# Mutating a minibinder against a putative pre-16S rRNA nuclease

The target is a putative pre-16S rRNA nuclease from Candidatus Komeilibacteria.

Target sequence: MRKYLGIDYGDVRIGLALADESNLALPFKIIDTDPKLWDTLEALLRSEGITDLVVGWPISMSGAENERTNKTGIFIAELERRFSLPVHKSDERLSTVAARKESSRARVDAQAAAHILQAYLDSHGPYNTV

Starting binder: SRYYERLSDEEARRAVEEIKRYFEEIDRALETETDPEERDILFAQFDLLFEQYQKIQKAKKGKIINEELLEKAERIREAEARQ

Modelled complex:
């Protein structure tokens, strides 16, 4: 049984989303981007029974790599080093963040992670025509 | 997207019923959750689930009716308005 953790990596905050066999990605948690994040992730991966990681890949519309792309790449490498789980990239150009402008920062961040994960599942899930 | 276009009527009804159950869980959690950040995560869950419901309704041309889902959605919106 597969269970996915979607990750929207950011300089200050990390958004997390969950999906299981239902193919529906839902906002899960927001955590701070600080050294404790690795202990927090380890605990979450274990307690939720996560089998796959999906990380948003922040590539520009032109396809150029930038500082954010580089930081995300370092984060992915560390995920791979620390945890024995598949890490998939989700092209952030394929997701839409549906956020209300009056909403809190947490609501926006949580929705972004869910959209990243949903885009991946839509492309690779059981209902994908490709 | 393509997921909803391929659902049979029976699959769509099950998907809508599942969304209703998520709304019930969200509504229940909002009764006791006081942390603004955690409440915002619950509202984010609601927003995405309601979007999925709308996609199913569009794909099925409004044929899948679930009044209980709409009642639960209204309760969650009322809780958000009080925040």
């Amino acid at each position: 049984m597969r269970k996915y953790l979607g990750i929207d990596y950011g300089d200050v905050r990390i958004g997390l989303a969950l999906a299981d066999e239902s193919n529906l990605a839902l906002p899960f948690k927001i955590i701070d981007t600080d050294p404790k994040l690795w202990d927090t992730l380890e605990a979450l991966l274990r307690s939720e029974g996560i089998t796959d990681l999906v990380v948003g890949w922040p590539i520009s519309m032109s396809g150029a790599e930038n500082e954010r792309t580089n930081k995300t790449g370092i984060f992915i490498a560390e995920l791979e080093r620390r945890f024995s789980l598949p890490v998939h990239k989700s092209d952030e150009r394929l997701s839409t963040v549906a956020a209300r402008k009056e909403s809190s920062r947490a609501r926006v961040d949580a929705q972004a992670a869910a959209h990243i994960l949903q885009a991946y599942l839509d492309s690779h899930g059981p209902y994908n025509t490709v | 997207s393509r997921y909803y276009e391929r659902l049979s009527d029976e699959e769509a009804r099950r998907a809508v019923e599942e969304i209703k159950r998520y709304f019930e869980e969200i509504d229940r959690a909002l009764e006791t959750e006081t942390d603004p950040e955690e409440r915002d995560i619950l509202f984010a869950q609601f927003d995405l689930l309601f979007e999925q419901y709308q996609k199913i309704q569009k794909a099925k041309k409004g044929k899948i009716i679930n009044e209980e889902l709409l009642e639960k959605a209204e309760r969650i919106r009322e809780a958000e308005a009080r925040q």

None of these binders has been made or tested; all structures and binding effects are computed predictions.

## The face of the binder's second helix

The first mutant is D40E+L48H. In the starting binder, Asp40 hydrogen-bonds to target Ser104, and Leu48 rests against target Pro27 and His115. Should both mutations be made, recognition of the target is predicted to improve greatly.

Glu40 keeps the hydrogen bond and lies against target Ser104 and Arg107. His48 hydrogen-bonds to the target's Ala25 backbone and Gln118, and also touches Ala114 and His115. Elsewhere, binder Tyr3, Glu18 and Glu51 gain contacts, while Ile41 and Ala44 give some up. Histidine plausibly suits this partly polar site by combining a flat packing surface with hydrogen-bonding nitrogens, though the two mutations' effects cannot be separated here. This mutant becomes the reference, the best design so far, on which new mutants are built.

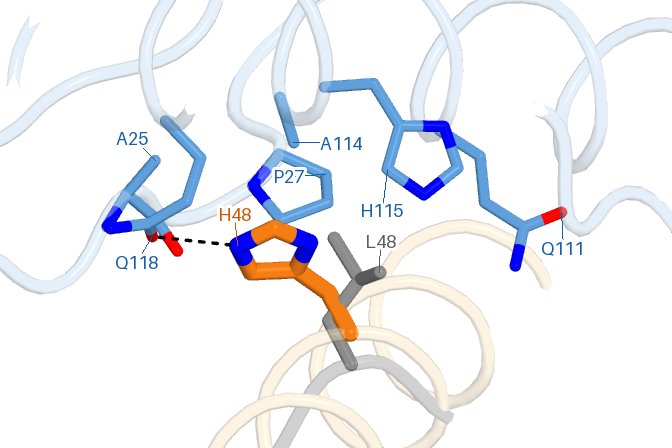
L48H beside target Ala25, Ala114, His115 and Gln118, with the old side chain gray, the new one orange and target residues blue. In every panel, a dashed line is a polar contact in that particular model; the text follows the consensus of the predictions, so the two can differ.

L49R replaces a leucine that sits against target Leu24 and Leu26. Relative to the reference, it makes the predicted interaction much weaker. No reliable bound arrangement emerges, so the new contacts are unknown. A charged group is probably costly to bury between two leucines.

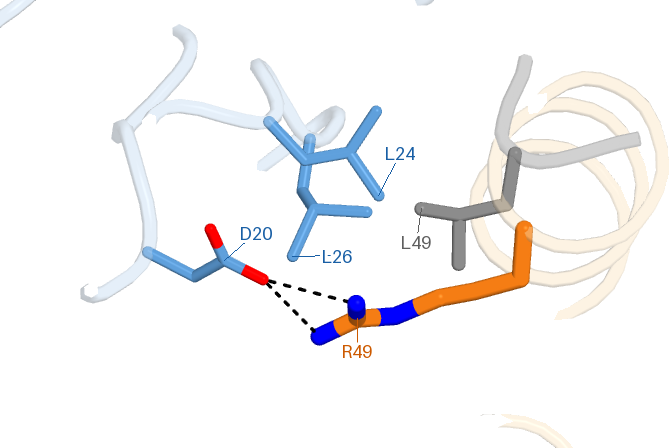
L49R beside target Asp20, Leu24 and Leu26.

L49Y offers the same two target leucines an aromatic ring. If it is introduced, the computed verdict is severe impairment. Again the binder cannot be placed with confidence. Tyrosine is uncharged, so shape likely matters here as well as charge.

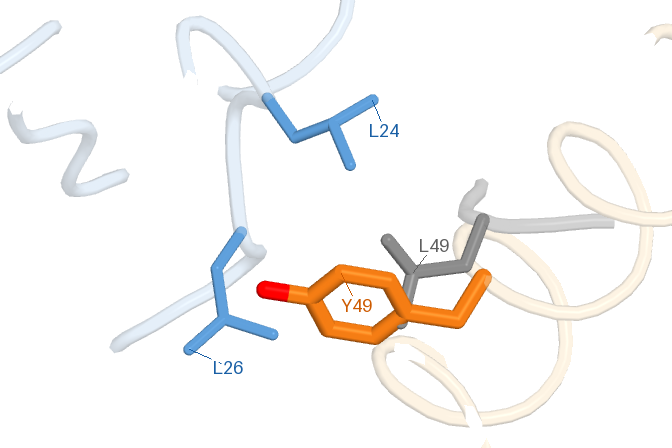
L49Y beside target Leu24 and Leu26.

A44Y enlarges an alanine that touches target Pro27 and Arg107. The mutant shows far poorer predicted binding. Its position on the target is uncertain, but a gap that fits a methyl group may simply have no room for a ring.

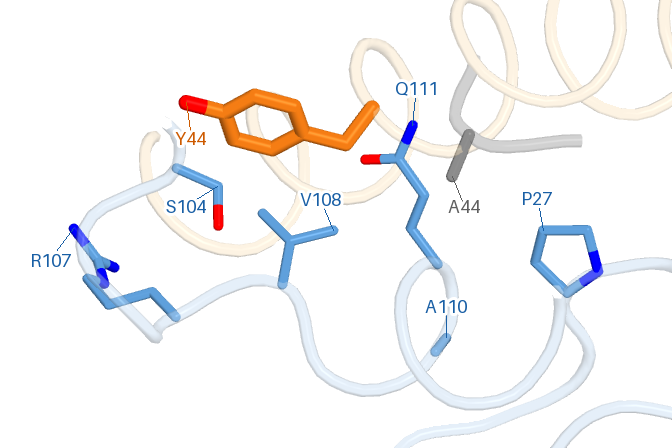
A44Y among target Pro27, Arg107, Ala110 and Gln111.

## Around the second helix

Y3R+Y22R changes two binder tyrosines. Tyr3, in the opening loop, touches target Asn23, Asp122 and Tyr127; Tyr22, in the first helix, covers target Leu24 and Leu26. Predicted binding afterward is far worse than that of the reference. No trustworthy complex results. Losing aromatic cover over the leucines is a plausible cause, though either mutation could be responsible.

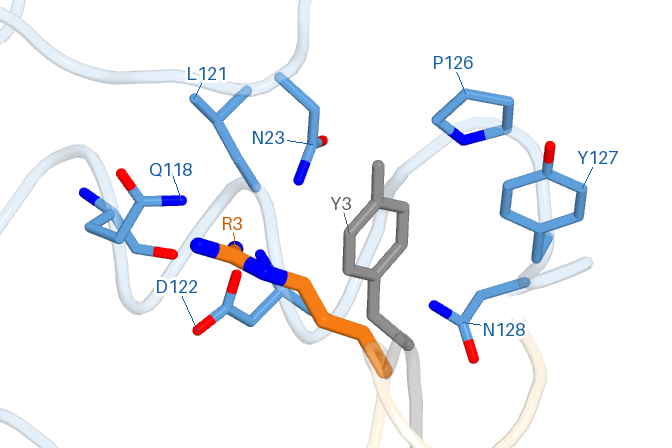
Y3R, overlaid on the reference pose, near target Asn23, Asp122 and Tyr127.

I19L+Q52N alters two binder residues that meet target Leu24, with Gln52 also reaching target Gln118. Should this pair be introduced, recognition is expected to deteriorate sharply. There is no dependable structure to explain why. Both substitutions look conservative, but moving a branch or shortening a side chain may spoil a close fit.

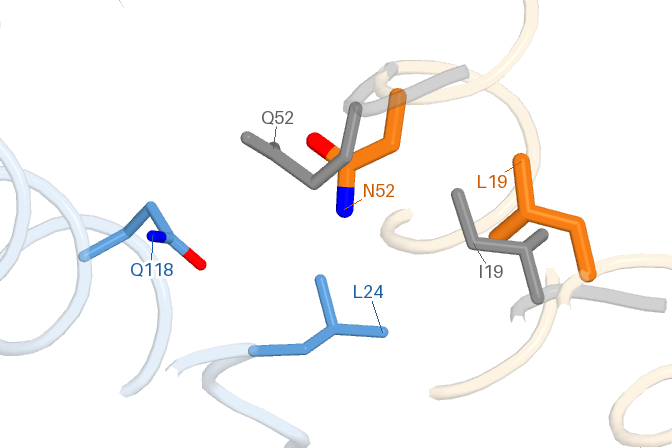
I19L and Q52N beside target Leu24 and Gln118.

R6Y+E40W replaces binder Arg6, which hydrogen-bonds to the backbone of target Tyr127, and Glu40, which bonds to target Ser104 and touches Arg107. Relative to the reference, the modelled interaction is weaker. Tyr6 only grazes Tyr127, while Trp40 lies across target Ser103, Ser104 and Arg107. Binder Tyr3 and Phe43 also lose contacts. Both hydrogen bonds are gone, and aromatic bulk apparently does not compensate.

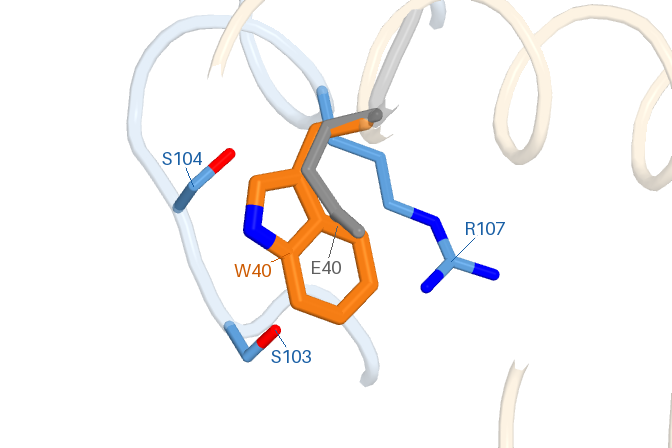
E40W beside target Ser103, Ser104 and Arg107.

## The target's strand and neighboring loop

I41M changes a second-helix isoleucine that only brushes target Pro27, Phe28 and Ala110. If it is introduced, the prediction is impaired binding. Met41 lies along the target strand from Pro27 to Ile30 and meets Ala110, while binder Tyr3 leaves target Asp122. The broader contact does not explain the result; immobilizing a flexible methionine may cost more than it returns.

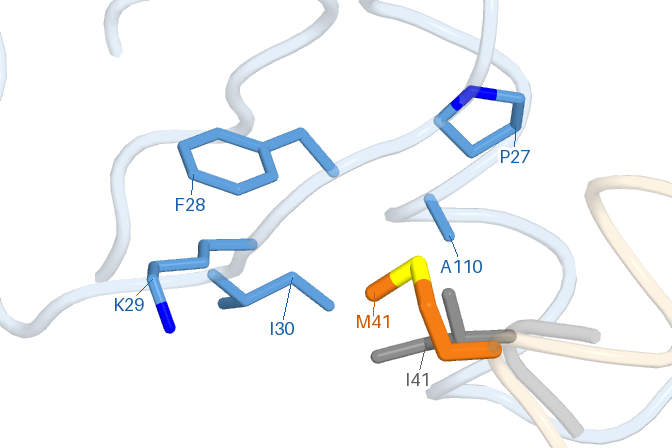
I41M beside target Pro27 through Ile30 and Ala110.

A15V modifies a first-helix alanine with no lasting target contact. This mutant shows better predicted binding. Val15 reaches target Leu24, probably extending the hydrophobic cover over that loop residue. A15V joins the reference.

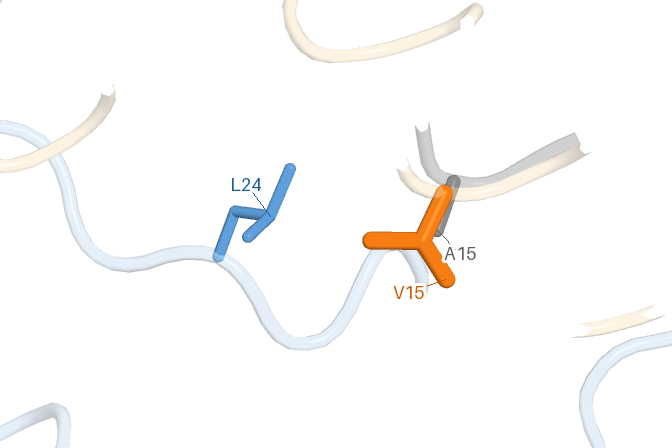
A15V beside target Leu24.

I41M+F43Y starts from a reference in which binder Ile41 touches target Phe28 and binder Phe43 leans on target Arg107. Computed binding afterward is worse than that of the reference. Met41 again spreads along the strand, and Tyr43 keeps the Arg107 contact, which binder Ala44 loses. Binder Glu18 now lies near the like-charged target Asp20. Since I41M alone is unfavorable, methionine is the likelier culprit, but F43Y is not tested separately.

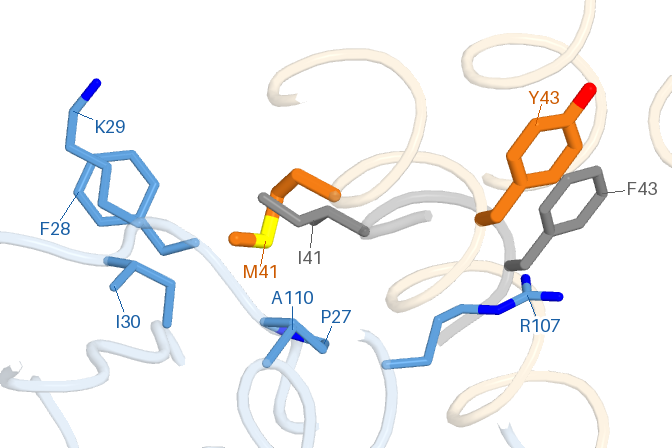
I41M and F43Y near target Pro27 through Ile30, Arg107 and Ala110.

E18R reverses the charge of a first-helix residue resting on target Leu24. Should it be made, recognition is predicted to improve. Arg18 itself only skims target Asp20, Ser22 and Leu24. However, binder Tyr22 gains a hydrogen bond to target Asp20, Val15 reaches target Val130, and Tyr3 trades target Asn23 and Tyr127 for Pro126. A positive charge plausibly suits the target loop bearing Asp20 and Glu21, since electrostatic attraction needs no tight contact. E18R is carried forward.

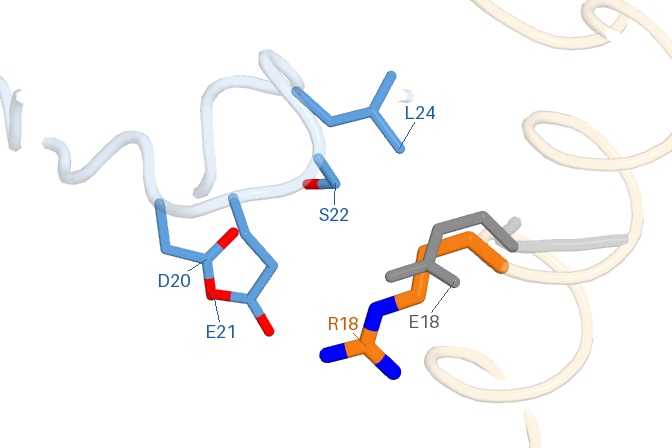
E18R near target Asp20, Glu21, Ser22 and Leu24.

## Polar and hydrophobic contacts from target Asp20 to Pro27

H48I replaces the histidine that hydrogen-bonds to the target's Ala25 backbone and Gln118. Relative to the reference, it makes the predicted interaction much weaker. Ile48 nestles against target Pro27, Gln111, Ala114 and His115, but its side chain can form neither bond, and several other contacts rearrange. This supports the inference that position 48 needs polar partners as well as packing.

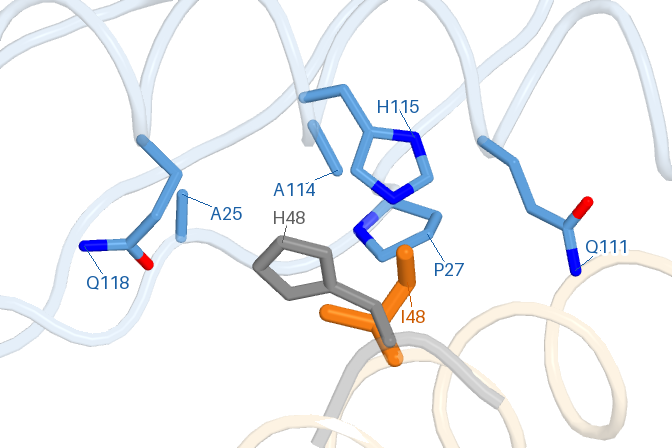
H48I among target Ala25, Pro27, Gln111, Ala114, His115 and Gln118.

Q45E changes a glutamine that touches target Pro27 and hydrogen-bonds to its backbone. If it is introduced, the computed verdict is impairment. Glu45 still touches Pro27, but the bond disappears and the binder shifts. Its Lys55 gains a salt bridge to target Asp122, while Glu40 loses target Ser104. The likely reason is that proline's backbone carbonyl needs a hydrogen donor, which glutamine supplies and charged glutamate cannot.

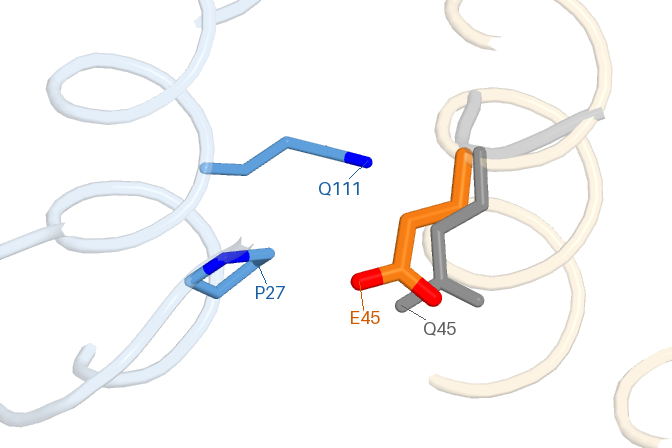
Q45E near target Pro27 and Gln111, with the reference binder overlaid on the mutant's pose.

R18N replaces the arginine hovering by target Asp20, Ser22 and Leu24. The mutant shows poorer predicted binding. Asn18 forms a hydrogen bond to target Ser22, while binder Val15 loses target Val130. With arginine ahead of both glutamate and asparagine, positive charge appears more valuable here than this extra bond.

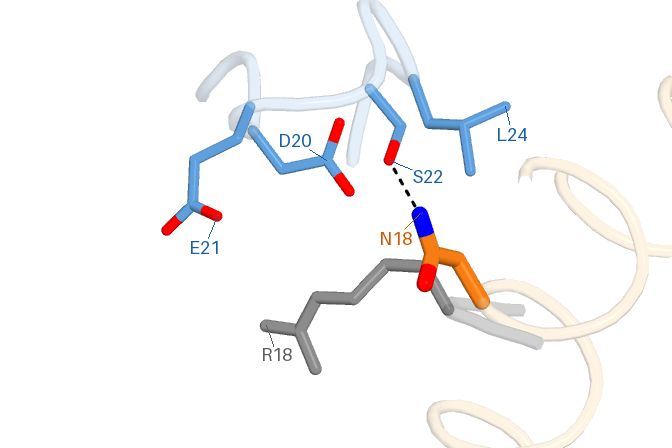
R18N near target Asp20, Glu21, Ser22 and Leu24.

Q45Y returns to the glutamine bonded to the backbone of target Pro27. Predicted binding afterward is far worse than that of the reference. Tyr45 contacts target Leu26 and Pro27 without that bond. Binder Ala44 loses Pro27 and Val15 loses target Val130, although Arg18 gains a salt bridge to target Glu21. Both replacements for Gln45 forfeit the backbone bond, and tyrosine's bulk probably adds a further penalty.

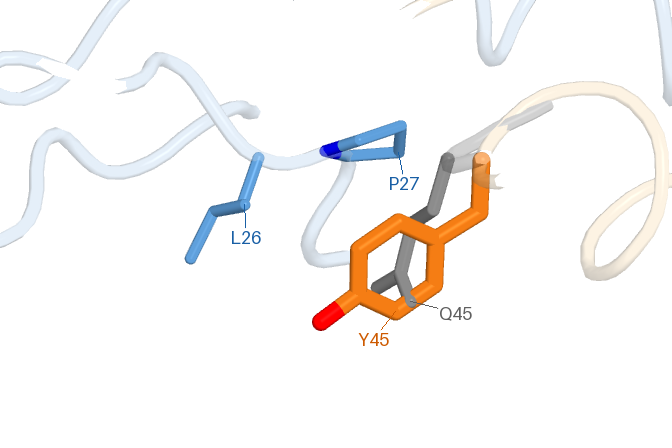
Q45Y beside target Leu26 and Pro27.

L49V shortens the leucine that spans target Leu24 and Leu26. Should it be made, recognition is expected to deteriorate greatly. Val49 reaches only Leu26, the binder moves, and its Tyr22 loses the hydrogen bond to target Asp20. New contacts from the binder's opening loop evidently do not compensate. Taken with arginine and tyrosine, valine suggests that this site needs leucine's reach and shape as well as its hydrophobicity.

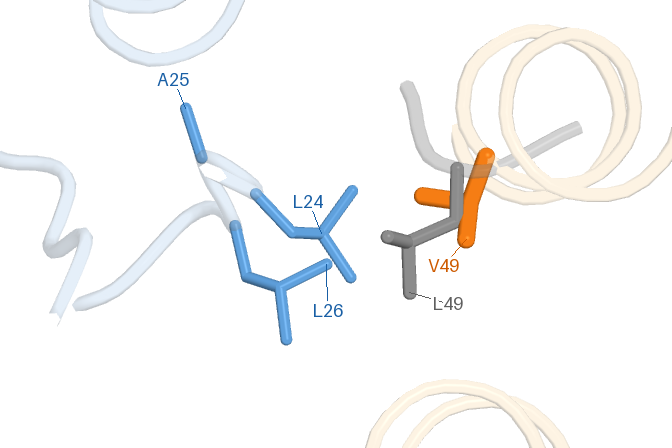
L49V beside target Leu24, Ala25 and Leu26.

## The whole interface

The best design carries A15V+E18R+D40E+L48H and is predicted to bind far better than the starting binder.

Final binder: SRYYERLSDEEARRVVERIKRYFEEIDRALETETDPEEREILFAQFDHLFEQYQKIQKAKKGKIINEELLEKAERIREAEARQ

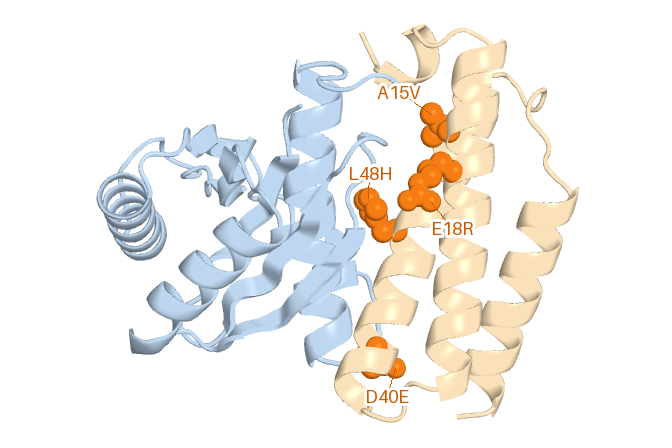
The final complex, with the target pale blue, the binder pale orange and side chains that differ from the start as orange spheres.

The predictions favor closely fitted hydrophobic cover over target Leu24 and Leu26, supplied by binder Leu49, Tyr22 and Val15. Beside it, they favor hydrogen bonds to the target backbone: Gln45 to target Pro27, and His48 to target Ala25, with a further bond to Gln118. Binder position 44 is best kept small.

Around this core, the models favor complementary charge. Binder Arg18 sits near the target's acidic loop, while binder Glu40, Asp47 and Glu80 form salt bridges with target Arg107. They disfavor tyrosine at binder positions 44, 45 and 49, methionine at 41, a shorter or charged residue at 49, and trading backbone hydrogen bonds for packing alone.